Researcher: This site on a TIGR04076 family protein from Archaeoglobales mixes lysines and acidic side chains with exposed backbone and a few hydrophobic patches. How does an antibody Fv satisfy all of them at once?

The target sequence is: MRLCITVEKVEGTCAAGYKKGDSFYFENFLVKSEIPVCIHALSAMQNIIYALSHGINPLGTEKVYVRCPDPGGSLGAGSVLFKINIESVVDD

The starting Fv, numbered sequentially along each chain, is: VH: QVQLVQSGAEVKKPGSSVKVSCKASGYTFTDGNMNWVRQAPGQGLEWMGWIQLLMGFTYYNPKFKGRVTITADKSTSTAYMELSSLRSEDTAVYYCARDEDDYDMDYWGQGTTVTVSS VL: DIVMTQSPDSLAVSLGERATINCRSSQSLQTLNGLNMLEWYQQKPGQPPKLLIYKASNRASGVPDRFSGSGSGTDFTLTISSLQAEDVAVYYCFHDVGDTDTFGGGTKVEIK

Backbone model:
């Protein structure tokens, strides 16, 4: 199983430069990314990532959403909405 | 088959409000977002806002933020757009359009004509 | 926020000839992953818009091969390689990367 984290919406200015469509992954206790991953974004989603990685889904849905308050919050500028998709990785 | 069916045409007086519905079928309603787009007669397309259907997050075009409210009812798979304090320039066709995963606005409703006249 | 400028406003092309529509954005539409988040929509008379192209160059399902998108950053092009009668429509570019999602002003394509 891996989690795909995708930017769904940016409101205001994002210091990390995220735009809708930017993505990174969580697999086997590791963040795998070709782009910078904001530590505030990880802090905002770490509890839900931990639960999903252990098969606990609070909403029971394929997709989970997390709003990160911080890329714009310290400047009063905005927020980023992340979508987390649960992907099955076939070992074959 | 994905289908978006909107409520019927409306004739309204200036200063009143209109609420347009958009009933979705053929997919899991909460898997995506619902956009609202309008088009005045002879004019281009204008994005009004959208709602993330699982959690209810809304995002509005600042042009409309004070007058537009976008809501949804998960139990009926229906999205709503309410525009208040109507003016004659609000006369337009109003569309709902879903988006999901890889693209914006891949399926559109048939449109709802709203006419604002004194 | 991001201004979208389409050119030309209208275009008359003979059947079977190539039609070219341009869209420019005031800011880059390129993501950190290198995706170009620009879409093209077709609106035929009396119909709702239809998605043609997403991520600048990918055809949506059921869109004929004669439609292609290209460009990156701030400059994008929709090409109809061989215009058919059913392609008479207004074409809009669209982005969703800023605070406000925005359509271009539209380009009307007619048969010469």
């Amino acid at each position: 199983m891996r989690l795909c984290i995708t930017v769904e919406k940016v409101e205001g200015t994002c210091a990390a430069g995220y735009k809708k469509g930017d993505s990174f992954y969580f697999e086997n206790f590791l963040v795998k990314s070709e782009i910078p991953v904001c530590i505030h974004a990880l802090s905002a989603m770490q509890n839900i990532i931990y639960a999903l990685s252990h098969g606990i889904n609070p909403l029971g849905t394929e997709k989970v959403y997390v709003r990160c308050p911080d890329p714009g919050g310290s400047l009063g500028a905005g927020s980023v909405l992340f979508k987390i998709n649960i992907e099955s990785v076939v070992d074959d | 088959q994905v289908q978006l069916v909107q409520s019927g045409a409306e004739v309204k007086k200036p200063g009143s409000s209109v609420k347009v519905s958009c009933k979705a079928s053929g997919y899991t309603f909460t898997d995506g977002n619902m956009n609202w787009v309008r088009q005045a007669p002879g004019q281009g397309l204008e994005w009004m806002g959208w709602i993330q259907l699982l959690m209810g997050f809304t995002y509005y075009n600042p042009k409309f933020k004070g007058r537009v409210t976008i809501t949804a009812d998960k139990s009926t798979s229906t999205a709503y757009m309410e525009l208040s304090s109507l003016r004659s320039e609000d006369t337009a066709v109003y569309y709902c359009a879903r988006d999901e995963d890889d693209y914006d606005m891949d399926y559109w409703g048939q449109g709802t004509t709203v006419t604002v006249s004194s | 926020d991001i201004v979208m400028t389409q050119s030309p406003d209208s275009l008359a092309v003979s059947l079977g000839e190539r039609a070219t529509i341009n869209c420019r954005s005031s800011q880059s539409l390129q993501t950190l992953n290198g995706l170009n988040m620009l879409e093209w929509y077709q609106q035929k008379p009396g119909q709702p818009p239809k998605l043609l192209i997403y991520k600048a160059s990918n055809r949506a399902s059921g869109v004929p091969d004669r439609f292609s998108g290209s460009g990156s950053g701030t400059d994008f092009t929709l090409t109809i390689s061989s215009l058919q009668a059913e392609d008479v429509a207004v074409y809009y570019c669209f982005h969703d990367v800023g605070d406000t999602d925005t359509f271009g002003g539209g380009t009307k394509v007619e048969i010469k």

Modeller: The structures and binding effects we discuss are all computed, and none is measured. Each mutant is compared with the incumbent, the best design so far.

Researcher: Take VH Y to G at position 59 with VL L to F at position 32. In CDR-H2, Y59 lies against target K9, E11 and L81. In CDR-L1, L32 nestles among target G17, Y18, D22 and I35.

Modeller: Predicted binding is greatly reduced, and no reliable bound arrangement emerges. Glycine removes a broad contact surface and phenylalanine may crowd its niche; either could be responsible.

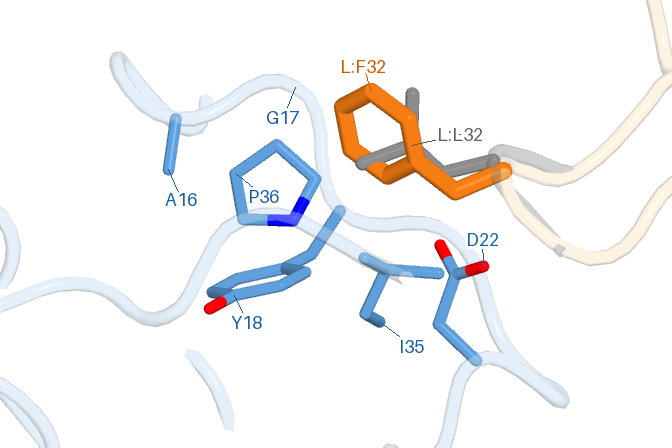
VL L to F at position 32 near target G17, Y18, D22 and I35, with the old side chain gray, the new one orange and target residues blue. These views use one predicted model apiece and draw its polar contacts as dashes; the text counts only contacts that most of the models share.

Researcher: What about VH D to E at position 104 and VL D to V at position 101? These CDR3 aspartates form salt bridges with target K20 and K9, respectively.

Modeller: Predicted binding is unchanged. VH E104 keeps its bridge. VL V101 only grazes K9, but VL D96 now pairs with that lysine, which may compensate.

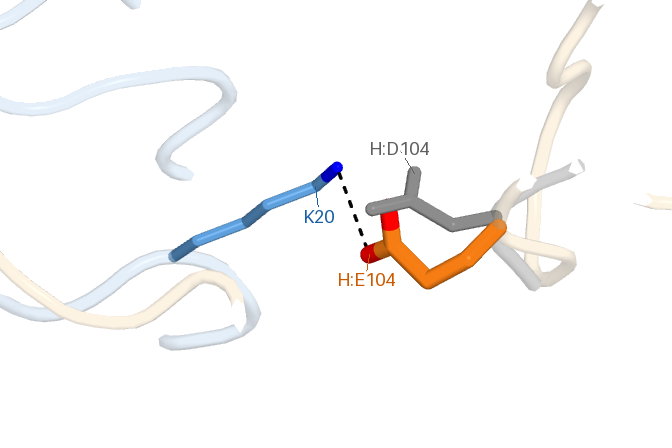
VH D to E at position 104, with target K20.

Researcher: Consider VH D to S at position 99 and VL D to E at position 99. The VH aspartate sits near the like charge of target E8; the VL one hydrogen-bonds to K9 and G12.

Modeller: The pair is predicted to be neutral. VH S99 makes no lasting contact, while VL E99 keeps the K9 bond but lies against acidic E11. One repulsion may simply replace another.

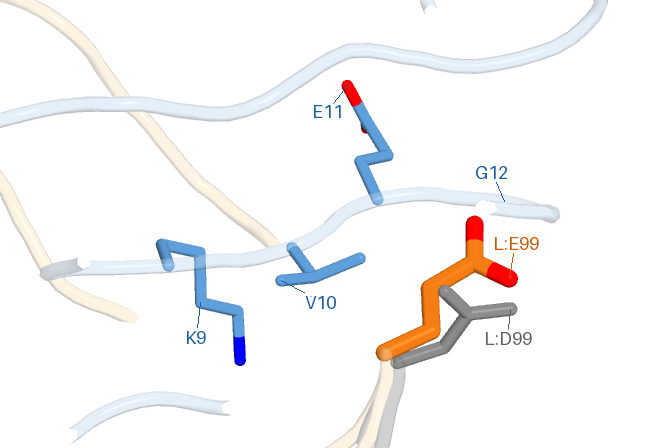
VL D to E at position 99, with target K9, V10, E11 and G12.

Researcher: And VH D to Y at position 101 with VL N to F at position 33? VH D101 bridges target K63 and K83. VL N33 hydrogen-bonds to D22 and the S23 backbone, and touches I35.

Modeller: Predicted affinity falls sharply, and the Fv finds no convincing placement. The aromatic rings can reproduce neither the salt bridges nor the asparagine's side-chain bond, though I cannot apportion the loss.

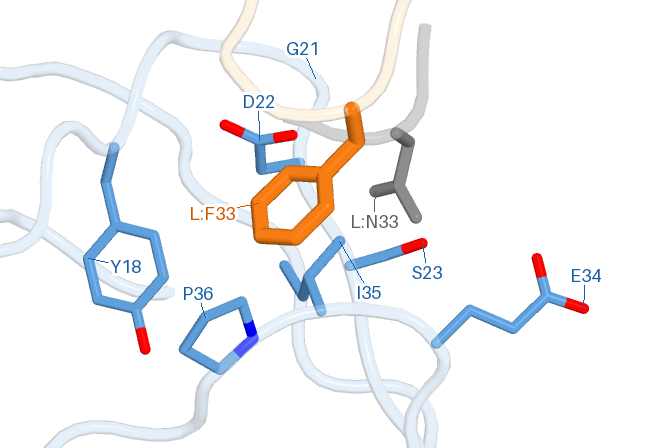
VL N to F at position 33, overlaid on the earlier design's pose, with target D22, S23 and I35.

Researcher: Suppose VH takes Q to Y at position 52 and D to W at position 99. Q52 touches and hydrogen-bonds to target Y65; D99 is near E8.

Modeller: The modelled interface deteriorates. Y52 still touches Y65, without the bond, and W99 finds no stable partner. Nearby VH D31, N33 and L54 lose contacts, suggesting that the added bulk displaces the loops.

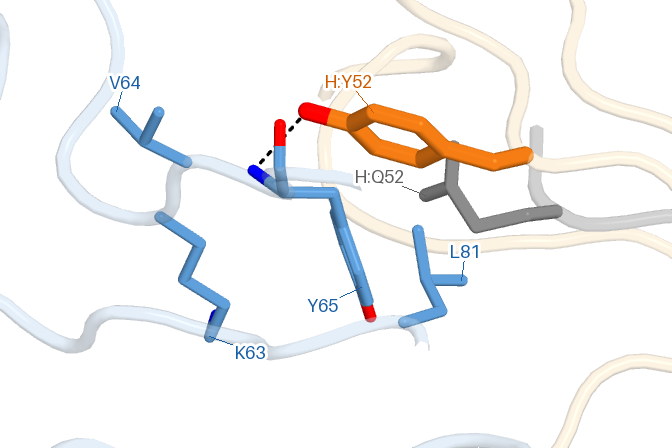
VH Q to Y at position 52, with target K63, Y65 and L81.

Researcher: In VL, try L to I at position 35 and G to L at position 98. L35 only brushes target G21, and G98 scarcely reaches K9 and V10.

Modeller: Predicted affinity holds level. I35 has no persistent contact. L98 rests on target V10 and K19, and its neighbours VL V97 and D99 gain backbone bonds to K20 and V10. The contacts don't explain why this brings no gain.

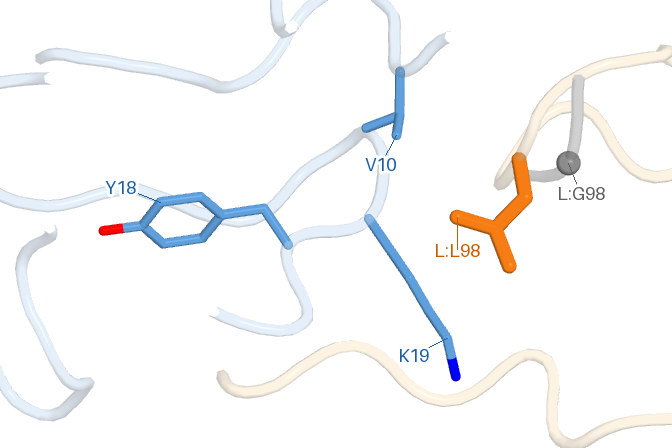
VL G to L at position 98, with target V10, Y18 and K19.

Researcher: How does VH fare with M to Q at position 55 and D to E at position 101? M55 leans on target Y65, and D101 pairs with K63 and K83.

Modeller: Predicted binding is unchanged. Q55 adds a hydrogen bond to the Y65 backbone and E101 preserves the bridges, but VL D99 loses its bond to K9. These changes may offset one another.

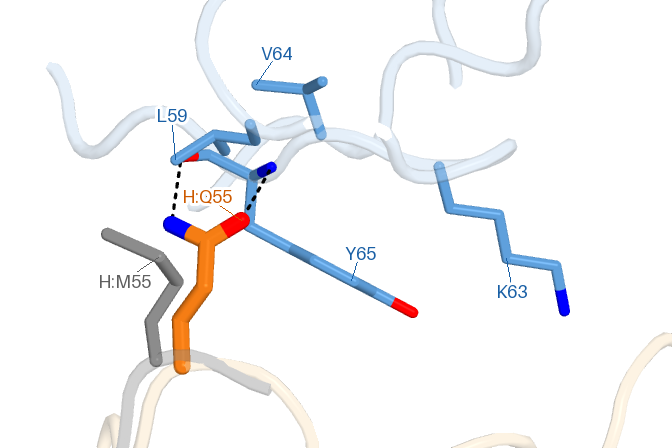
VH M to Q at position 55, with target L59, V64 and Y65.

Researcher: What of VH N to W at position 33 and Y to F at position 59? N33, in CDR-H1, hydrogen-bonds to target E8, and Y59 covers K9, E11 and L81.

Modeller: This mutant is predicted to be deleterious. W33 touches E8 without bonding, F59 no longer reaches L81, and VH D31 loses its bond to K63. Both substitutions remove a polar group, and either may matter.

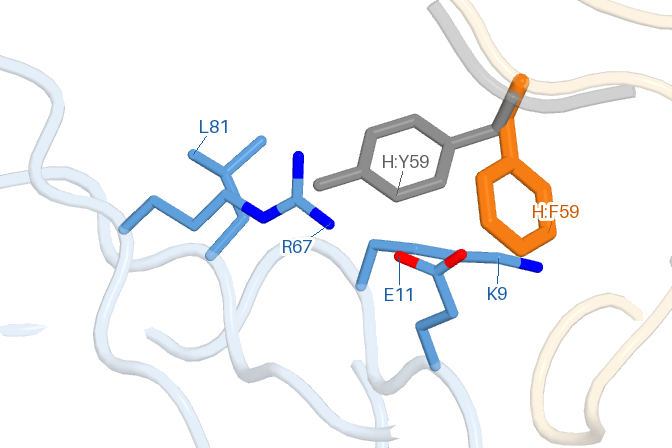
VH Y to F at position 59, with target K9, E11 and L81.

Researcher: Now pair VH M to Q at position 55 with VL G to V at position 98. The methionine contacts target Y65; the glycine hardly meets K9 and V10.

Modeller: The modelled interface improves, making this the incumbent. Q55 bonds to the Y65 backbone and touches L59, while VH F57 also reaches Y65. V98 settles on V10 and K19, and its neighbours bond backbone to backbone with K20 and V10. Glutamine gave no net gain with its previous partner, so valine or the combination may be responsible.

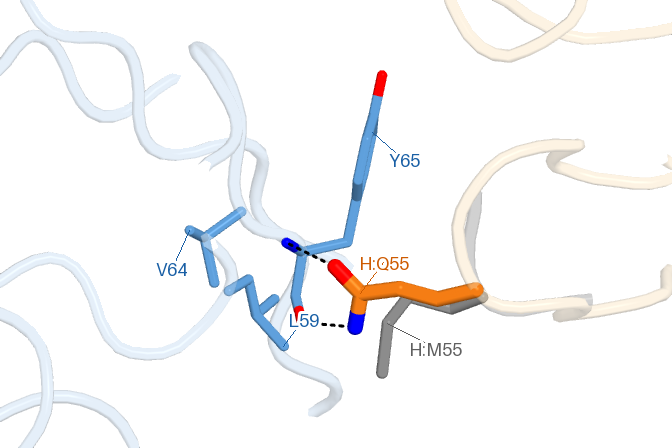
VH M to Q at position 55, with target L59, V64 and Y65.

Researcher: From there, take VL S to F at position 28 and T to I at position 31. S28 skims target K19, while T31 touches it and hydrogen-bonds to D22.

Modeller: Predicted affinity falls. F28 bonds to K19 through its backbone, and I31 contacts K19, G21 and D22 but loses the hydrogen bond. A nonpolar group may suit that carboxylate poorly, though contacts elsewhere also slip, including VH N33 with E8.

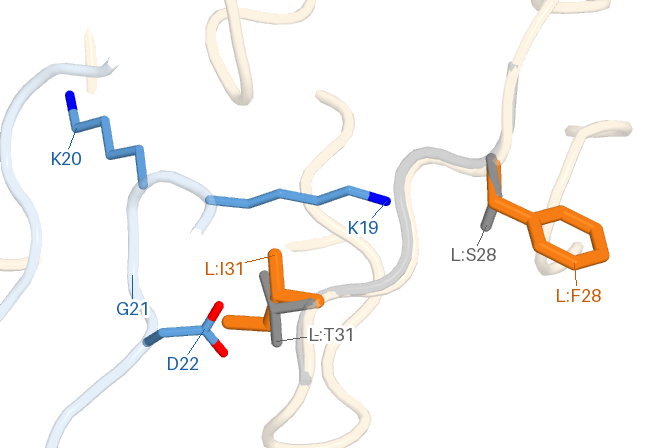
VL T to I at position 31 and S to F at position 28, with target K19, G21 and D22.

Researcher: What happens with VH Y to R at position 59 and D to V at position 101? Y59 spans target K9, E11 and L81; D101 pairs with K63 and K83.

Modeller: The modelled interface deteriorates severely. R59 forms a salt bridge with E11 but abandons K9 and L81, and V101 hardly reaches either of its lysines. The new charge pair apparently cannot repay those losses.

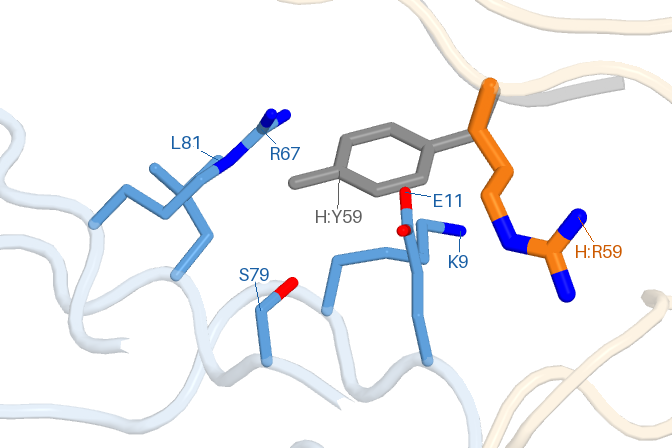
VH Y to R at position 59, with target K9, E11, R67 and L81.

Researcher: Consider VH Q to V at position 52 with VL D to L at position 99. Q52 now just rests on target Y65. D99 hydrogen-bonds to K9, V10 and G12.

Modeller: Predicted binding is improved, and this becomes the incumbent. V52 stays on Y65, and VH N33 switches its bond from E8 to Y65. L99 keeps only the backbone bond to V10 and lies along E11. Compact packing at Y65 and removing an acid near E11 are both plausible causes.

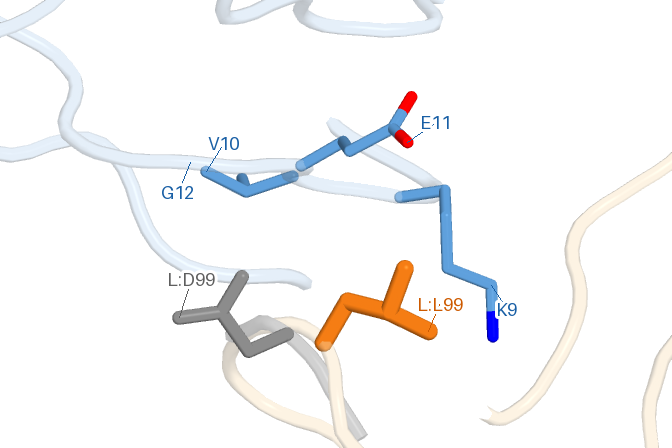
VL D to L at position 99, with target K9, V10, E11 and G12.

Researcher: And VH Y to E at position 59 with VL D to Q at position 96? The tyrosine sits over target K9, E11 and L81, and the aspartate forms a salt bridge with K20.

Modeller: Together they are predicted to be deleterious. E59 pairs with R67 but approaches acidic E11 and leaves L81. Q96 hydrogen-bonds to K9 and K20, without a charge to offer. Lost packing and poorer charge matching probably outweigh the new bonds.

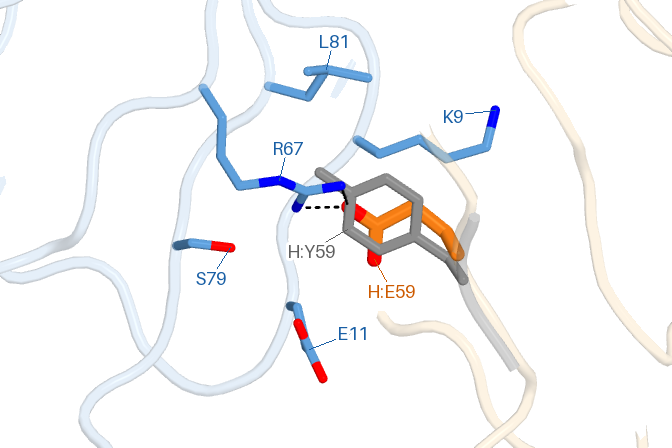
VH Y to E at position 59, with target K9, E11, R67 and L81.

Researcher: Try VH F to Y at position 57 and D to E at position 102. F57 lies across target Y65, R67 and L81; D102 has no regular partner.

Modeller: Predicted affinity stays about level. Y57 covers the same residues and E102 remains unengaged, so the ring seems to do the work with or without a hydroxyl.

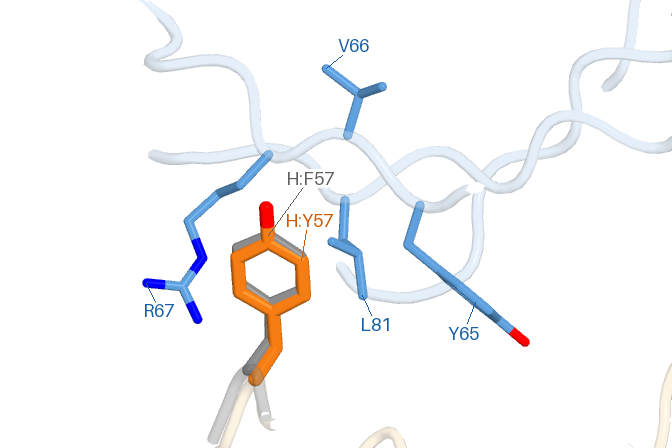
VH F to Y at position 57, with target Y65, R67 and L81.

Researcher: What if VH F to Y at position 57, on that same patch, accompanies VL M to Q at position 37? M37 only grazes target K20 and G21.

Modeller: The combination is predicted to be neutral. Y57 keeps its contacts, while Q37 touches K20 and bonds to its backbone. That bond may only repay the cost of stripping water from the amide.

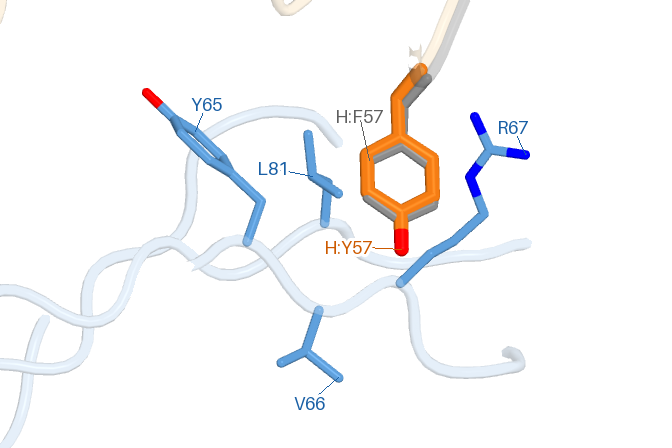
VH F to Y at position 57, with target Y65, V66, R67 and L81.

Researcher: Take VH Q to N at position 55 and VL V to L at position 98. Q55 touches target L59 and Y65 and bonds to the latter's backbone. V98 sits on V10.

Modeller: Predicted binding is greatly reduced. N55 scarcely reaches Y65, L98 only brushes V10 and G12, and VL V97 loses its backbone bond to K20. Asparagine is probably too short. Leucine was tolerated earlier, so any misfit would depend on its surroundings.

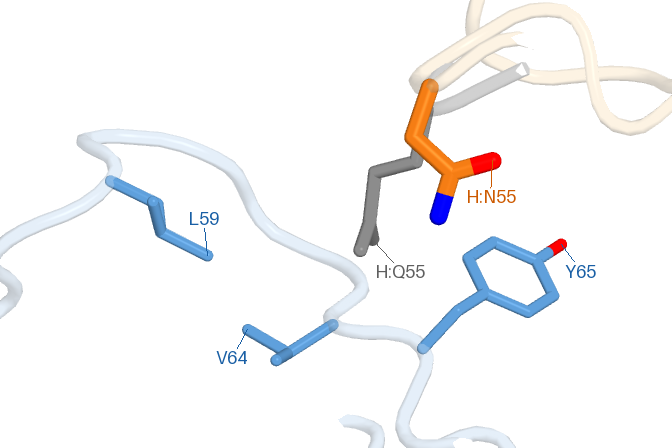
VH Q to N at position 55, with target L59, V64 and Y65.

Researcher: How about VL T to N at position 31 and V to I at position 97? Both currently touch target K19, and V97 bonds backbone to backbone with K20.

Modeller: Predicted binding is unchanged. I97 behaves like valine, and N31 bonds to D22 and the K20 backbone. However, VL S28 and Q30 lose their bonds to K19, perhaps cancelling the gain.

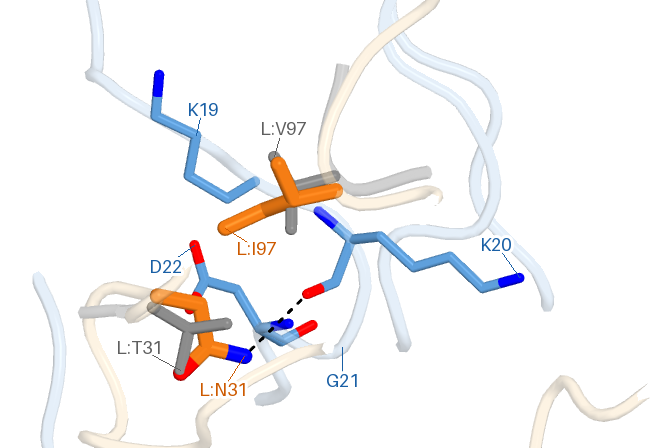
VL T to N at position 31 and V to I at position 97, with target K19, K20 and D22.

Researcher: And VH V to E at position 52 with VL V to I at position 97? V52 contacts target Y65; V97 touches K19 and bonds to K20.

Modeller: Predicted affinity falls. E52 stays on Y65 and I97 on K19, but CDR-L3 loses its backbone bonds to K20 and V10. Since isoleucine was tolerated before, an unpaired charge against Y65 is the likelier cause.

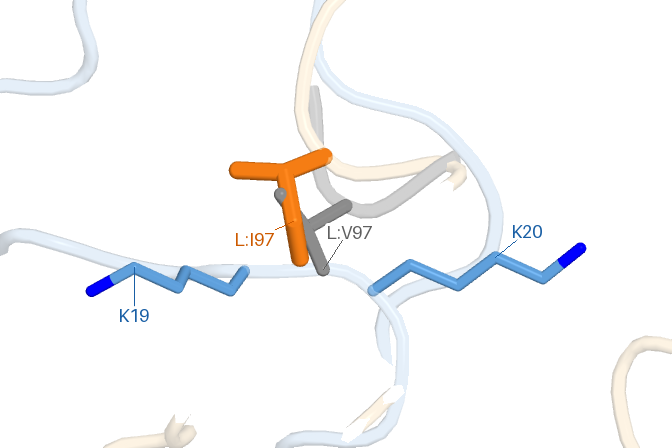
VL V to I at position 97, with target K19 and K20.

Researcher: Which design is best overall?

Modeller: The incumbent, with VH Q to V at position 52 and M to Q at position 55, plus VL G to V at position 98 and D to L at position 99. Its predicted binding is greatly improved over the start, and its interface is modelled with confidence.

Its sequence is: VH: QVQLVQSGAEVKKPGSSVKVSCKASGYTFTDGNMNWVRQAPGQGLEWMGWIVLLQGFTYYNPKFKGRVTITADKSTSTAYMELSSLRSEDTAVYYCARDEDDYDMDYWGQGTTVTVSS VL: DIVMTQSPDSLAVSLGERATINCRSSQSLQTLNGLNMLEWYQQKPGQPPKLLIYKASNRASGVPDRFSGSGSGTDFTLTISSLQAEDVAVYYCFHDVVLTDTFGGGTKVEIK

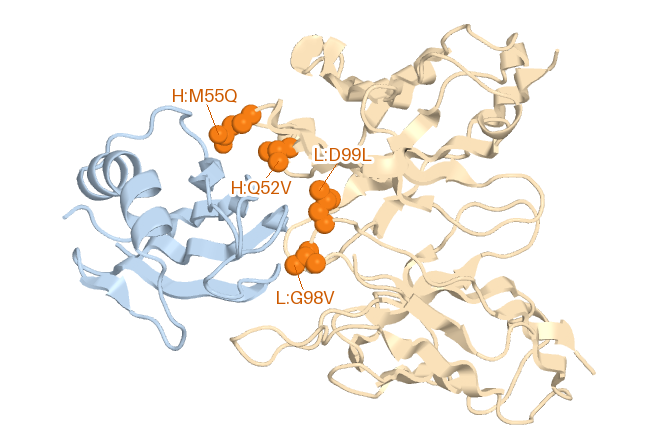
The whole final complex, with the target pale blue, the binder pale orange and side chains that differ from the start as orange spheres.

Researcher: So what does this target want from a binder?

Modeller: Substitutions came in pairs, so individual preferences are inferences. Around target Y65 and L81, the predictions favor a compact nonpolar residue at VH 52, glutamine's reach at VH 55, an aromatic ring at VH 57 and tyrosine at VH 59. They favor acids at VH 101, VH 104 and VL 96, facing target K63 and K20.

In CDR-L3, they favor valine at VL 98 and leucine at VL 99, against target V10 and E11, with the loop's backbone bonded to V10 and K20. In CDR-L1, they favor keeping a small polar residue at VL 31, leucine at 32 and asparagine at 33, around target D22 and I35.

They argue against bulky rings at VH 33 and 52 or VL 32 and 33, an acid at VH 52, shortening VH 55, replacing VH Y59 and removing the charge at VH 101.